# Side-chain changes in a minibinder against an ImmA/IrrE family metallo-endopeptidase

A single phenylalanine lies among leucine, proline and valine side chains at the binding site of the target, an ImmA/IrrE family metallo-endopeptidase. Glutamates, a lysine and an arginine add charge to the same surface. All structures and binding effects described here are computed predictions, and experiments might show something different.

Target sequence: MSTDDILHLTNRLRRKLNLYDRTYFPIVEFIETVLPEIDPKFSYLYVAKNEMPDTYAYFDNVANSIVVREDVYDRALNGSGRDRFTLAHELGHYVLHSSGVQLCRSDGGRVVTYCDPEWQANTFASKLLMPDHLIYTLTPSEISKEFGTSYQAAEIALYKAKKAKLAT

Starting 75-residue minibinder: QLPLFGLSTEELLEFFEKFAKSNPQFFLIFKMLYTVLFGFDFGDDDEDFSEEEYEERKKRFLEVMKKYFERRYGR

Folding the sequences together gives this model.
């Protein structure tokens, strides 16, 4: 999936949630409260830090579950940009990789960037939290504050949004 | 117990609508869930609800919102 394909998908999700023009995406509440009403087979779980000390969160495609560490959940709920991005990344795996993860190849048998599932999940998280149409006229500081993301994530997202606008 | 005990369906919905006006985070959840259950446009679901389907979705909406409210505000 290209960057544009992922942007179309995340914008469609925001439209279906009546959030297309809202800056802040309530990622914790979506995963915990709304997604189970859309997909009855989906569950979310959180676990204590000592049960999962080296992992913040993950998507389990066999169980159809997002598992999150309680401290990550609590910080994301309180507005932590890093932890909100972590959850949006795992939602990306749920949306894009529910049938498992495959590395696709060019004709030469090499993995290309747009087929990398971690790149896809990061791109999904970035575009869901920071849609191009809402951010391209803002500064990274404004994006970080209004969209609830880190300054670095906002800076990268803005660069990509402006680059895409020039290419049209 | 507290603010939600004994409310009728209509009273509960009115309470949540008023609460959403004063609570932006609650408003976003209310709006998302309402859209998913009543305005969700995946083909046939948002047109021609029978009265039974409408009442079932309304009950589910209120059950989910009540759980969310008690979890976040009822401590």
């Amino acid at each position: 999936m290209s960057t544009d394909d992922i942007l179309h998908l995340t914008n469609r999700l925001r439209r279906k949630l009546n959030l297309y023009d809202r800056t802040y995406f309530p990622i914790v509440e979506f995963i915990e409260t709304v997604l189970p009403e859309i997909d009855p087979k989906f569950s979310y779980l959180y676990v204590a830090k000592n049960e999962m000390p080296d992992t913040y969160a993950y998507f389990d495609n066999v169980a159809n579950s997002i598992v999150v560490r309680e401290d990550v959940y609590d910080r994301a709920l309180n507005g932590s940009g890093r932890d909100r991005f972590t959850l949006a990344h795992e939602l990306g795996h749920y949306v894009l990789h529910s049938s498992g993860v495959q590395l696709c190849r060019s004709d030469g048998g090499r993995v290309v960037t747009y087929c990398d599932p971690e790149w896809q999940a990061n791109t999904f998280a970035s575009k869901l939290l920071m849609p191009d149409h809402l951010i391209y006229t803002l500064t990274p500081s404004e994006i970080s504050k209004e969209f609830g993301t880190s300054y670095q994530a906002a800076e990268i997202a803005l660069y990509k949004a402006k680059k895409a606008k020039l290419a049209t | 117990q507290l603010p939600l005990f004994g409310l009728s369906t209509e009273e509960l919905l009115e309470f949540f609508e008023k609460f959403a006006k004063s609570n932006p985070q609650f408003f976003l959840i209310f709006k998302m869930l309402y859209t998913v259950l009543f305005g969700f446009d995946f083909g046939d679901d948002d047109e021609d609800f029978s009265e039974e389907e409408y009442e079932e979705r309304k009950k589910r909406f209120l059950e989910v919102m009540k759980k969310y409210f008690e979890r976040r505000y009822g401590r």

The binder meets the target mainly through its second and third helices. Each mutant is made from the best design so far and compared with it.

## Asp46 to glycine

Glycine in place of the binder's Asp46 makes no appreciable difference in silico. Neither residue keeps a steady contact with the target from this loop position, so the lost charge and added flexibility appear to matter little. The change is not kept.

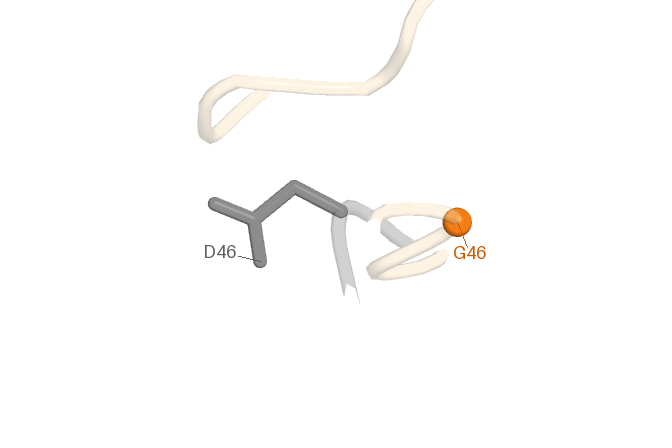
Glycine (orange) in place of binder Asp46 (gray), with no target residue, otherwise blue in close-ups, near enough to be drawn. Each close-up shows one of several predicted models, with close polar atoms joined by dashes; some don't hold up in repeat predictions, and the text doesn't count them.

## Met32 to tyrosine

With tyrosine in place of Met32, the mutant underperforms by a wide margin in silico. The methionine projects from helix 2 into a hydrophobic patch of target Leu17, Leu19, Pro26, Phe30 and Val34. The mutant cannot be placed reliably on the target, perhaps because a rigid ring with a polar hydroxyl fits poorly where a flexible, nonpolar chain sits. Methionine stays.

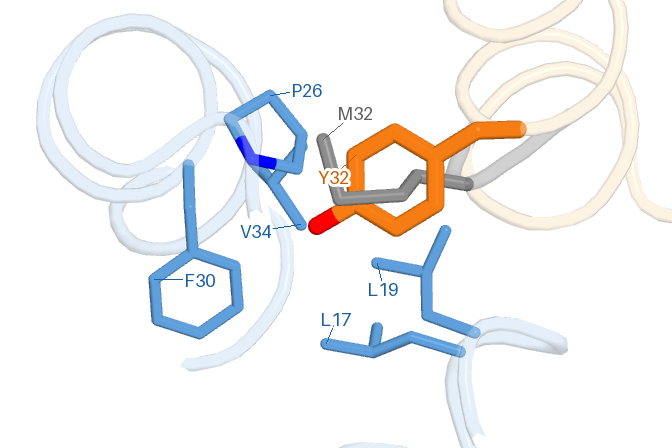
Tyrosine in place of binder Met32, with target Leu17, Leu19, Pro26, Phe30 and Val34.

## Gln25 to asparagine, Leu33 to phenylalanine, Arg72 to alanine

This mutant has asparagine in place of Gln25, phenylalanine in place of Leu33 and alanine in place of Arg72, and the predicted effect is strongly negative. Beforehand, Gln25 only grazes target Tyr24 and Glu29, Leu33 rests against target Glu37, and Arg72 forms a salt bridge with target Glu29 while touching target Leu77.

No dependable binding arrangement emerges. Alanine cannot form the salt bridge, and phenylalanine may crowd the interface, but their contributions cannot be separated. All three changes are dropped.

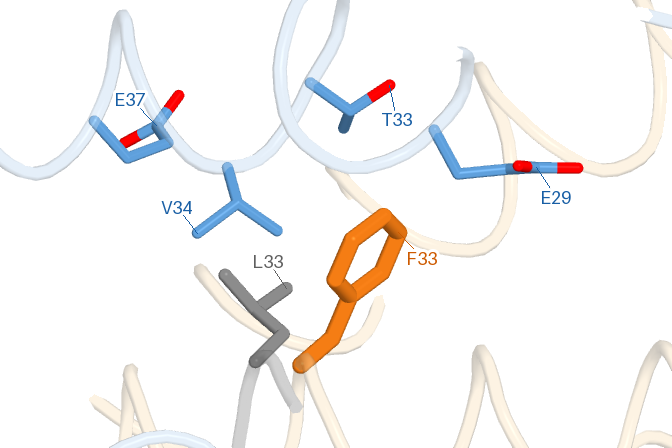
Phenylalanine in place of binder Leu33, with target Glu29, Thr33, Val34 and Glu37.

## Lys31 to leucine, Phe42 to aspartate, Arg71 to tyrosine

Leucine in place of Lys31, aspartate in place of Phe42 and tyrosine in place of Arg71 together underperform in silico. Originally, Lys31 donates a hydrogen bond to the backbone of target Asn18, the loop residue Phe42 lies against target Lys16, and Arg71 pairs with target Glu32. The changes remove a donor, an aromatic surface and an ion pair, any of which might matter, though the mutant's placement is too uncertain to tell. None is retained.

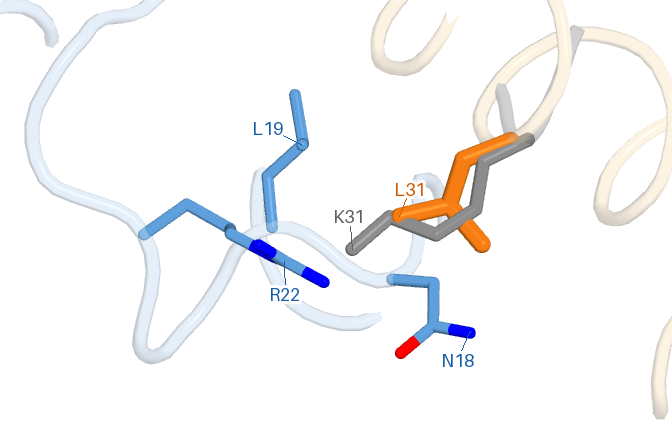
Leucine in place of binder Lys31, with target Asn18, Leu19 and Arg22.

## Gln25 to valine, Phe27 to alanine, Val36 to glutamate

For valine in place of Gln25, alanine in place of Phe27 and glutamate in place of Val36, the predicted effect is negative. Of these helix 2 residues, Gln25 and Phe27 only brush the target, whereas Val36 nestles against target Val34 and Ile38. A charge beside those nonpolar side chains is a plausible cause, but it is not tested alone and the new contacts are unresolved. The starting design stands.

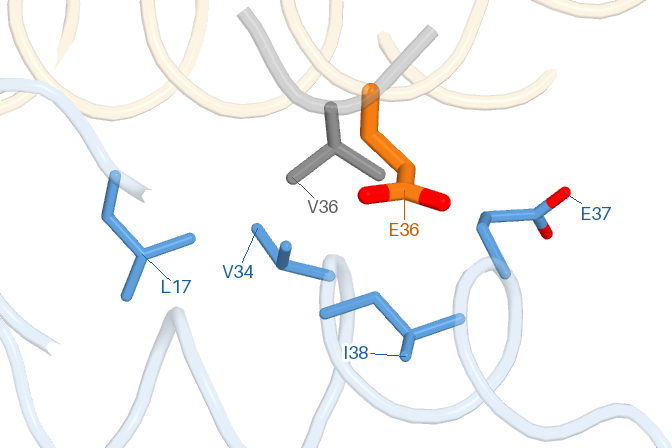
Glutamate in place of binder Val36, with target Leu17, Val34, Glu37 and Ile38.

## Asp48 to glutamate

Glutamate in place of Asp48 is essentially neutral in silico. The change lengthens a binder loop side chain by one carbon and preserves its charge, and neither version has a lasting contact with the target. Aspartate is retained.

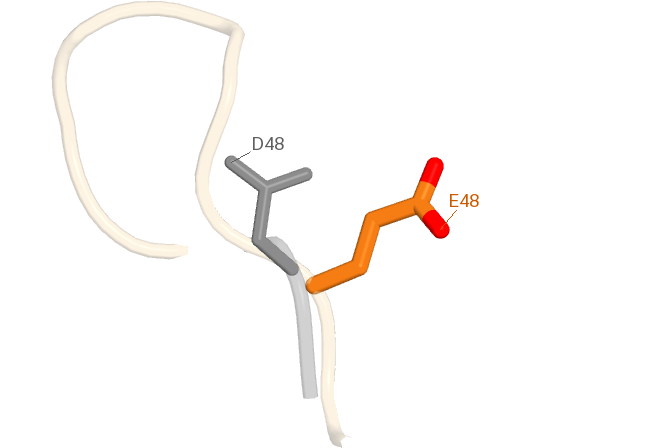
Glutamate in place of binder Asp48, with no target residue close enough to show.

## Met32 to tryptophan

Tryptophan in place of Met32 underperforms in silico. Methionine's fit against target Phe30 and its hydrophobic neighbors gives way to a complex with no well-defined geometry. Tryptophan costs less than tyrosine despite being larger, so size alone is not the explanation. Together, the two results suggest that this patch prefers a slender, adaptable chain to a rigid ring, and Met32 is kept.

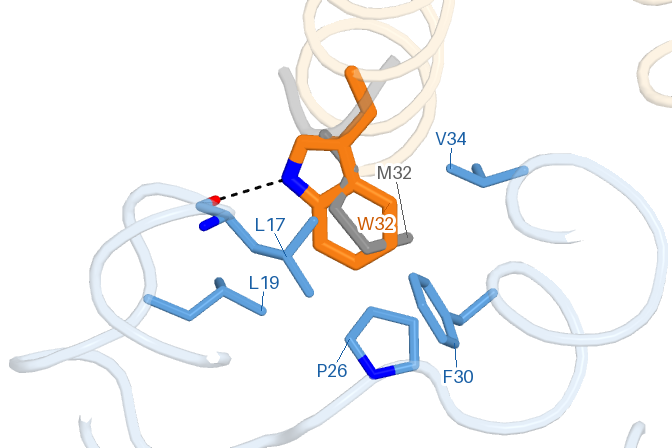
Tryptophan in place of binder Met32, with target Leu17, Leu19, Pro26, Phe30 and Val34.

## Arg71 to lysine

With lysine in place of Arg71, predicted binding is about the same. Lysine preserves the salt bridge from helix 3 to target Glu32 but lacks arginine's additional packing against that residue, which therefore seems dispensable. The change is not adopted.

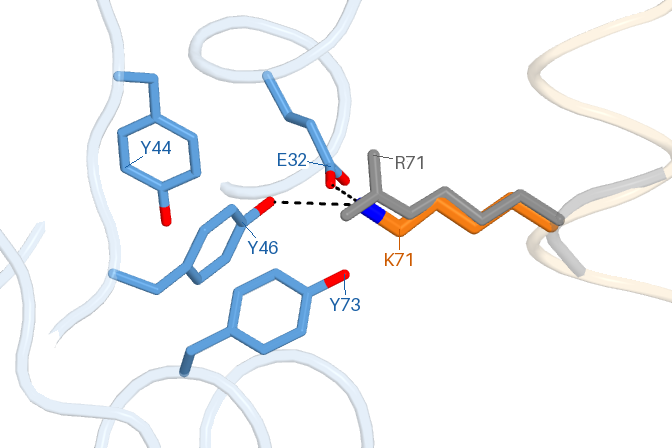
Lysine in place of binder Arg71, with target Glu32, Tyr44, Tyr46 and Tyr73.

## Leu28 to glycine, Arg60 to methionine, Arg71 to glutamine

Combining glycine in place of Leu28, methionine in place of Arg60 and glutamine in place of Arg71 has a large negative predicted effect. The original residues lie against target Arg22, Glu37 and Glu32, respectively, and the mutant finds no convincing position on the target. Glycine removes a packing side chain and may loosen helix 2, while the other changes strip positive charge from beside target glutamates. Either could contribute, and the set is discarded.

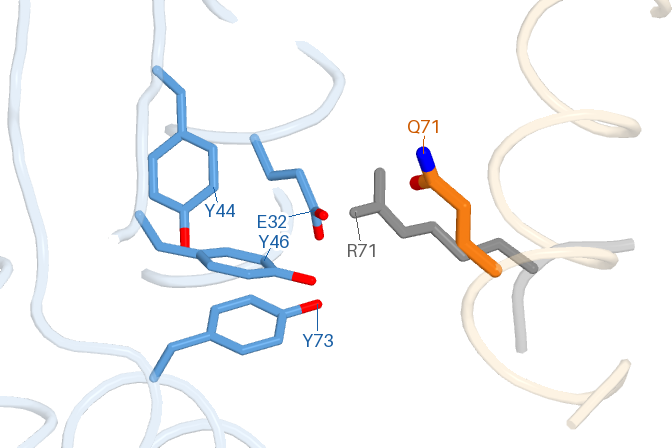
Glutamine in place of binder Arg71, with target Glu32, Tyr44, Tyr46 and Tyr73.

## Leu28 to arginine

A mutant with only arginine in place of Leu28 underperforms in silico. Leucine sits against target Arg22, in a loop region that also holds target Leu19, Tyr24 and Pro26. A second arginine would exchange nonpolar packing for likely charge repulsion, although no trustworthy structure is available to confirm this. Leucine remains.

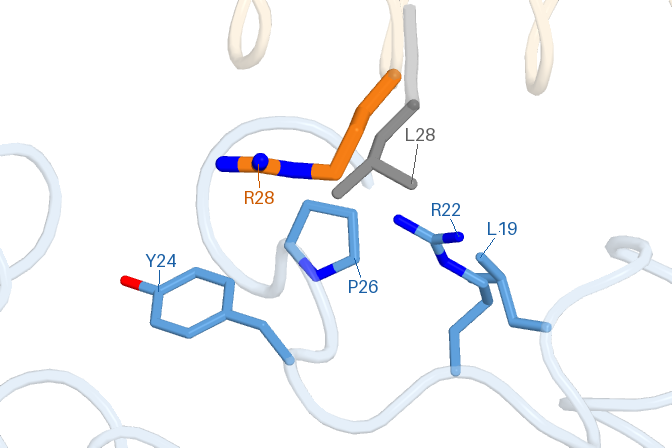
Arginine in place of binder Leu28, with target Leu19, Arg22, Tyr24 and Pro26.

## Lys31 to glutamine, Val64 to glutamine, Arg71 to glutamate

Glutamine in place of Lys31, glutamine in place of Val64 and glutamate in place of Arg71 leave predicted binding roughly level. Gln31 keeps both the packing and the backbone hydrogen bond with target Asn18, without setting a positive charge near target Arg22. Gln64 makes a hydrogen bond to target Glu37, which valine only leans on. Glu71 trades the salt bridge with target Glu32 for a pair of like charges.

Helix 2 contacts also shift: binder Ile29 moves from target Pro26 to Thr33, binder Leu33 moves from target Glu37 to Thr33 and Val34, and binder Thr35 leaves target Asn18. Gains and losses may cancel, but the salt bridge from position 71 is evidently not essential in this setting. The changes are not carried forward.

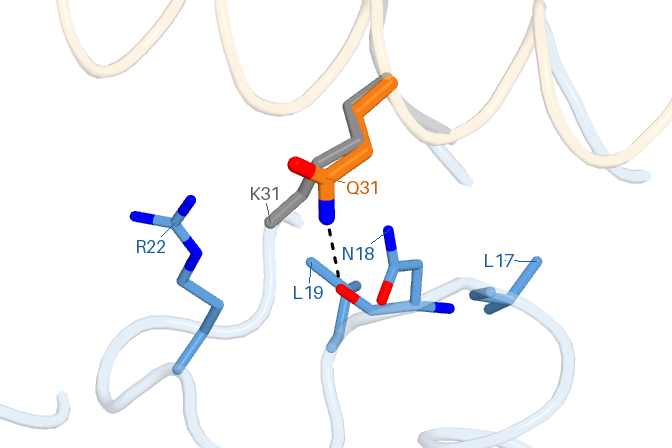
Glutamine in place of binder Lys31, with target Leu17, Asn18, Leu19 and Arg22.

## Arg72 to valine

The predicted effect of valine in place of Arg72 is negative. Arginine reaches from helix 3 to pair with target Glu29 and lie against target Leu77. Valine is short, uncharged and less suited to a helix, so it probably replaces neither interaction, though the mutant's docking is uncertain. Arginine is kept.

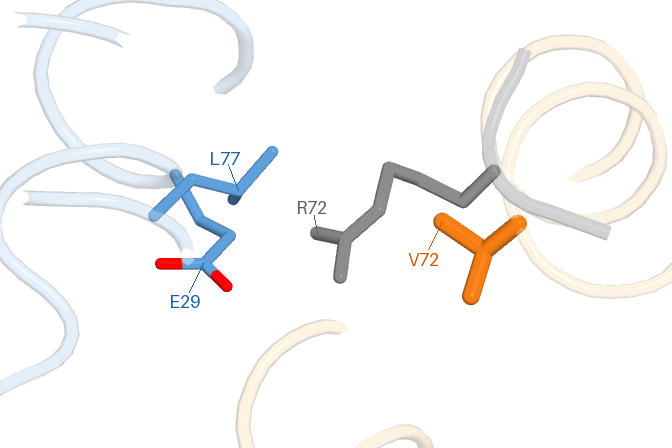
Valine in place of binder Arg72, with target Glu29 and Leu77.

## Leu33 to tyrosine

Tyrosine in place of Leu33 underperforms severely in silico. Leucine rests against Glu37 on a target helix, and with tyrosine the binder has no settled orientation. A reasonable inference is that the space between the helices cannot take an aromatic ring, which also fits the earlier mutant containing Phe33. The change is dropped.

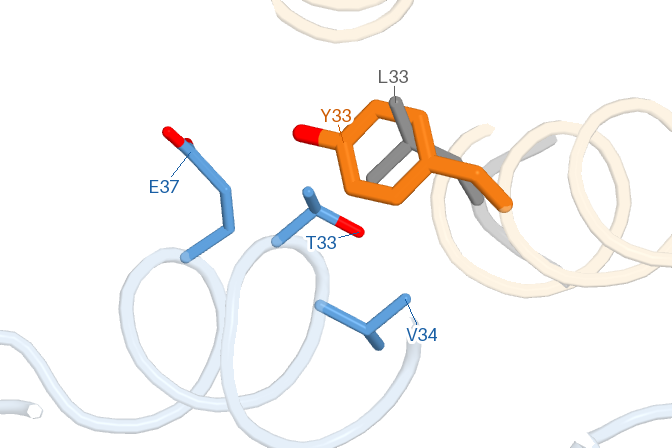
Tyrosine in place of binder Leu33, with target Thr33, Val34 and Glu37.

## Lys31 to tyrosine, Tyr68 to tryptophan, Arg72 to lysine

With tyrosine in place of Lys31, tryptophan in place of Tyr68 and lysine in place of Arg72, the predicted effect is negative. In the starting design, Lys31 bonds to the backbone of target Asn18, while Tyr68 and Arg72 both engage target Glu29. The mutant yields no reliable contacts to compare. Keeping a positive charge at position 72 is not enough in this combination, but the bulkier rings could equally be responsible. The starting design is still the best design so far.

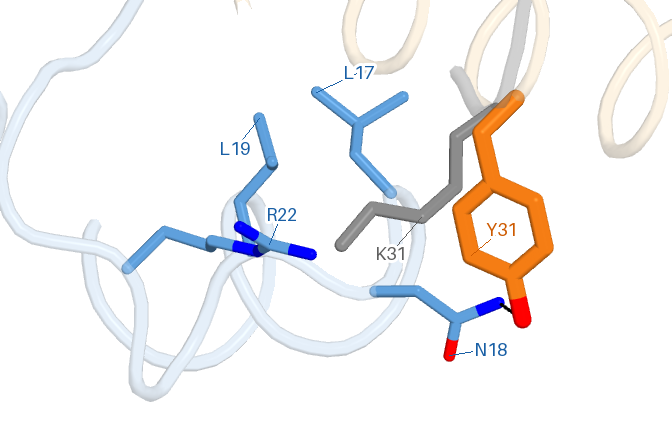
Tyrosine in place of binder Lys31, with target Leu17, Asn18, Leu19 and Arg22.

## Leu37 to histidine

Histidine in place of the binder's Leu37 outperforms the best design so far in silico. Leucine has no steady partner on the target, whereas histidine lies against target Glu37. A polar ring able to donate hydrogen bonds plausibly suits this acidic neighbor better. Binder Leu33 also shifts from target Glu37 to the nonpolar Val34, and binder Arg72 gains a hydrogen bond to target Tyr73. His37 is carried forward.

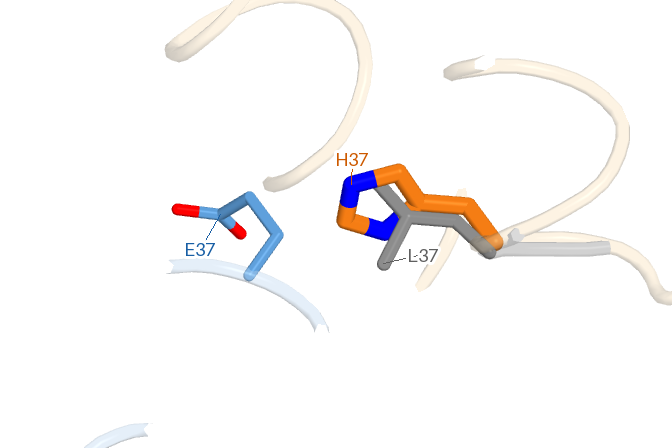
Histidine in place of binder Leu37, with target Glu37.

## Gln25 to valine, Ile29 to valine, Thr35 to alanine

Adding valine in place of Gln25, valine in place of Ile29 and alanine in place of Thr35 has a strongly positive predicted effect. In the His37 design, Thr35 only skims target Lys16, Leu17 and Asn18, whereas Ala35 settles against Leu17. Val29 keeps isoleucine's contact with target Glu29 but gives up target Pro26. Val25 lightly touches target Tyr24 and Glu29, where glutamine has no steady contact, and binder Leu28 gains target Leu19.

Smaller side chains may let helix 2 seat more closely, and alanine also favors helix formation. No change is tested alone, so the credit belongs to the set. All three join His37 in the best design so far.

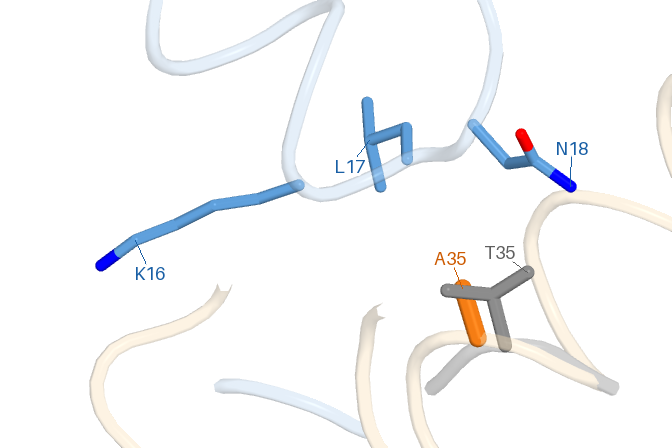
Alanine in place of binder Thr35, with target Lys16, Leu17 and Asn18.

## Leu28 to tyrosine, Lys31 to valine, Leu33 to phenylalanine

Tyrosine in place of Leu28, valine in place of Lys31 and phenylalanine in place of Leu33 give a mutant that greatly underperforms in silico. In the best design so far, Leu28 fits among target Leu19, Arg22, Tyr24 and Pro26, Lys31 touches target Asn18, and Leu33 meets target Val34. The new complex is poorly defined. Crowding is plausible, since every mutant with a ring at position 33 fares much worse, but the other two changes may add to the loss. None is kept.

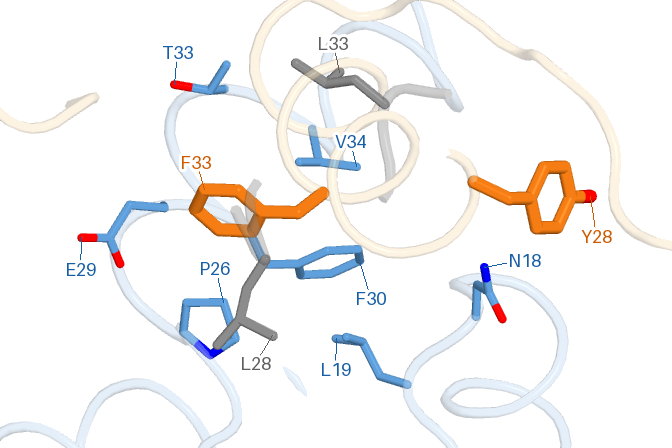
Tyrosine in place of binder Leu28 and phenylalanine in place of binder Leu33, laid onto the earlier design's pose, with target Asn18, Leu19, Pro26, Glu29, Phe30, Thr33 and Val34.

## Phe27 to proline, Phe40 to asparagine, Asp44 to glutamate

For proline in place of Phe27, asparagine in place of Phe40 and glutamate in place of Asp44, the predicted effect is negative. Phe27 lies against target Arg22 and the loop residue Phe40 against target Lys16, and both contacts disappear. Position 44 has no steady contact in either form.

Elsewhere, binder Tyr68 gains target Thr33, and binder Arg72 switches its salt bridge from target Glu32 to Glu29. Losing aromatic packing against two long basic side chains may explain the decline, and proline could also disturb helix 2. These changes are not retained.

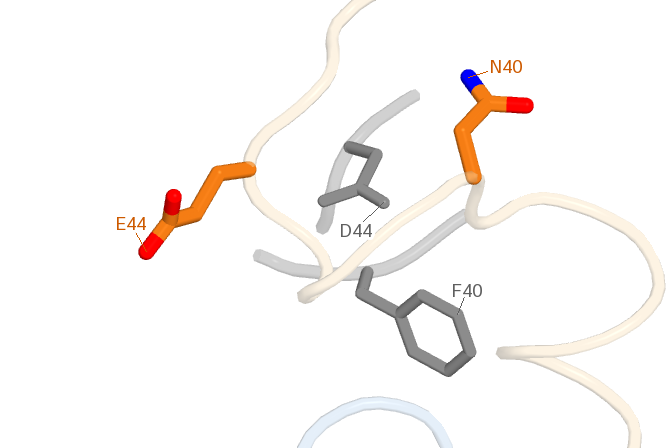
Asparagine in place of binder Phe40 and glutamate in place of binder Asp44, with the old binder laid onto the new pose and no target residue close enough to draw.

## The resulting design and what the target favors

The best design overall has valine in place of Gln25, valine in place of Ile29, alanine in place of Thr35 and histidine in place of Leu37. It far outperforms the starting design in silico, and its interface is predicted with confidence.

Final sequence: QLPLFGLSTEELLEFFEKFAKSNPVFFLVFKMLYAVHFGFDFGDDDEDFSEEEYEERKKRFLEVMKKYFERRYGR

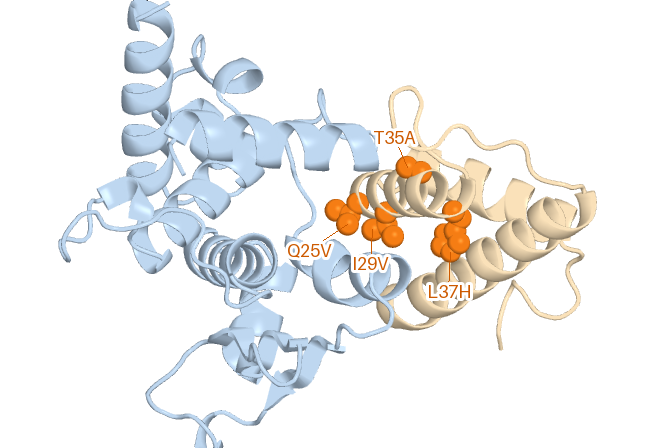
The whole final complex, with the target pale blue, the binder pale orange and the side chains that differ from the start as orange spheres.

The predictions favor a nonpolar, nonaromatic center on binder helix 2. Flexible Met32 covers the patch around target Phe30, Leu28 fits the loop around target Arg22, Leu33 meets target Val34, and Val36 lies against target Glu37 and Ile38. Small residues at binder positions 25, 29 and 35 are favored as a group.

Around this center, the predictions favor polar or positive partners for the target's glutamates. In the final complex, target Glu37 takes a hydrogen bond from binder His37 and a salt bridge from binder Arg60. Binder Arg72 pairs with target Glu32 and also reaches target Tyr73 and Leu77, while binder position 71 is more tolerant of change. Binder Phe27 and Phe40, lying against target Arg22 and Lys16, appear worth keeping.

The clearest things to avoid in the binder are aromatic rings at positions 32 and 33, arginine at 28 and a short nonpolar residue such as valine at 72. Glycine at 28 and glutamate at 36 are also suspect, although those predictions come only from combined changes.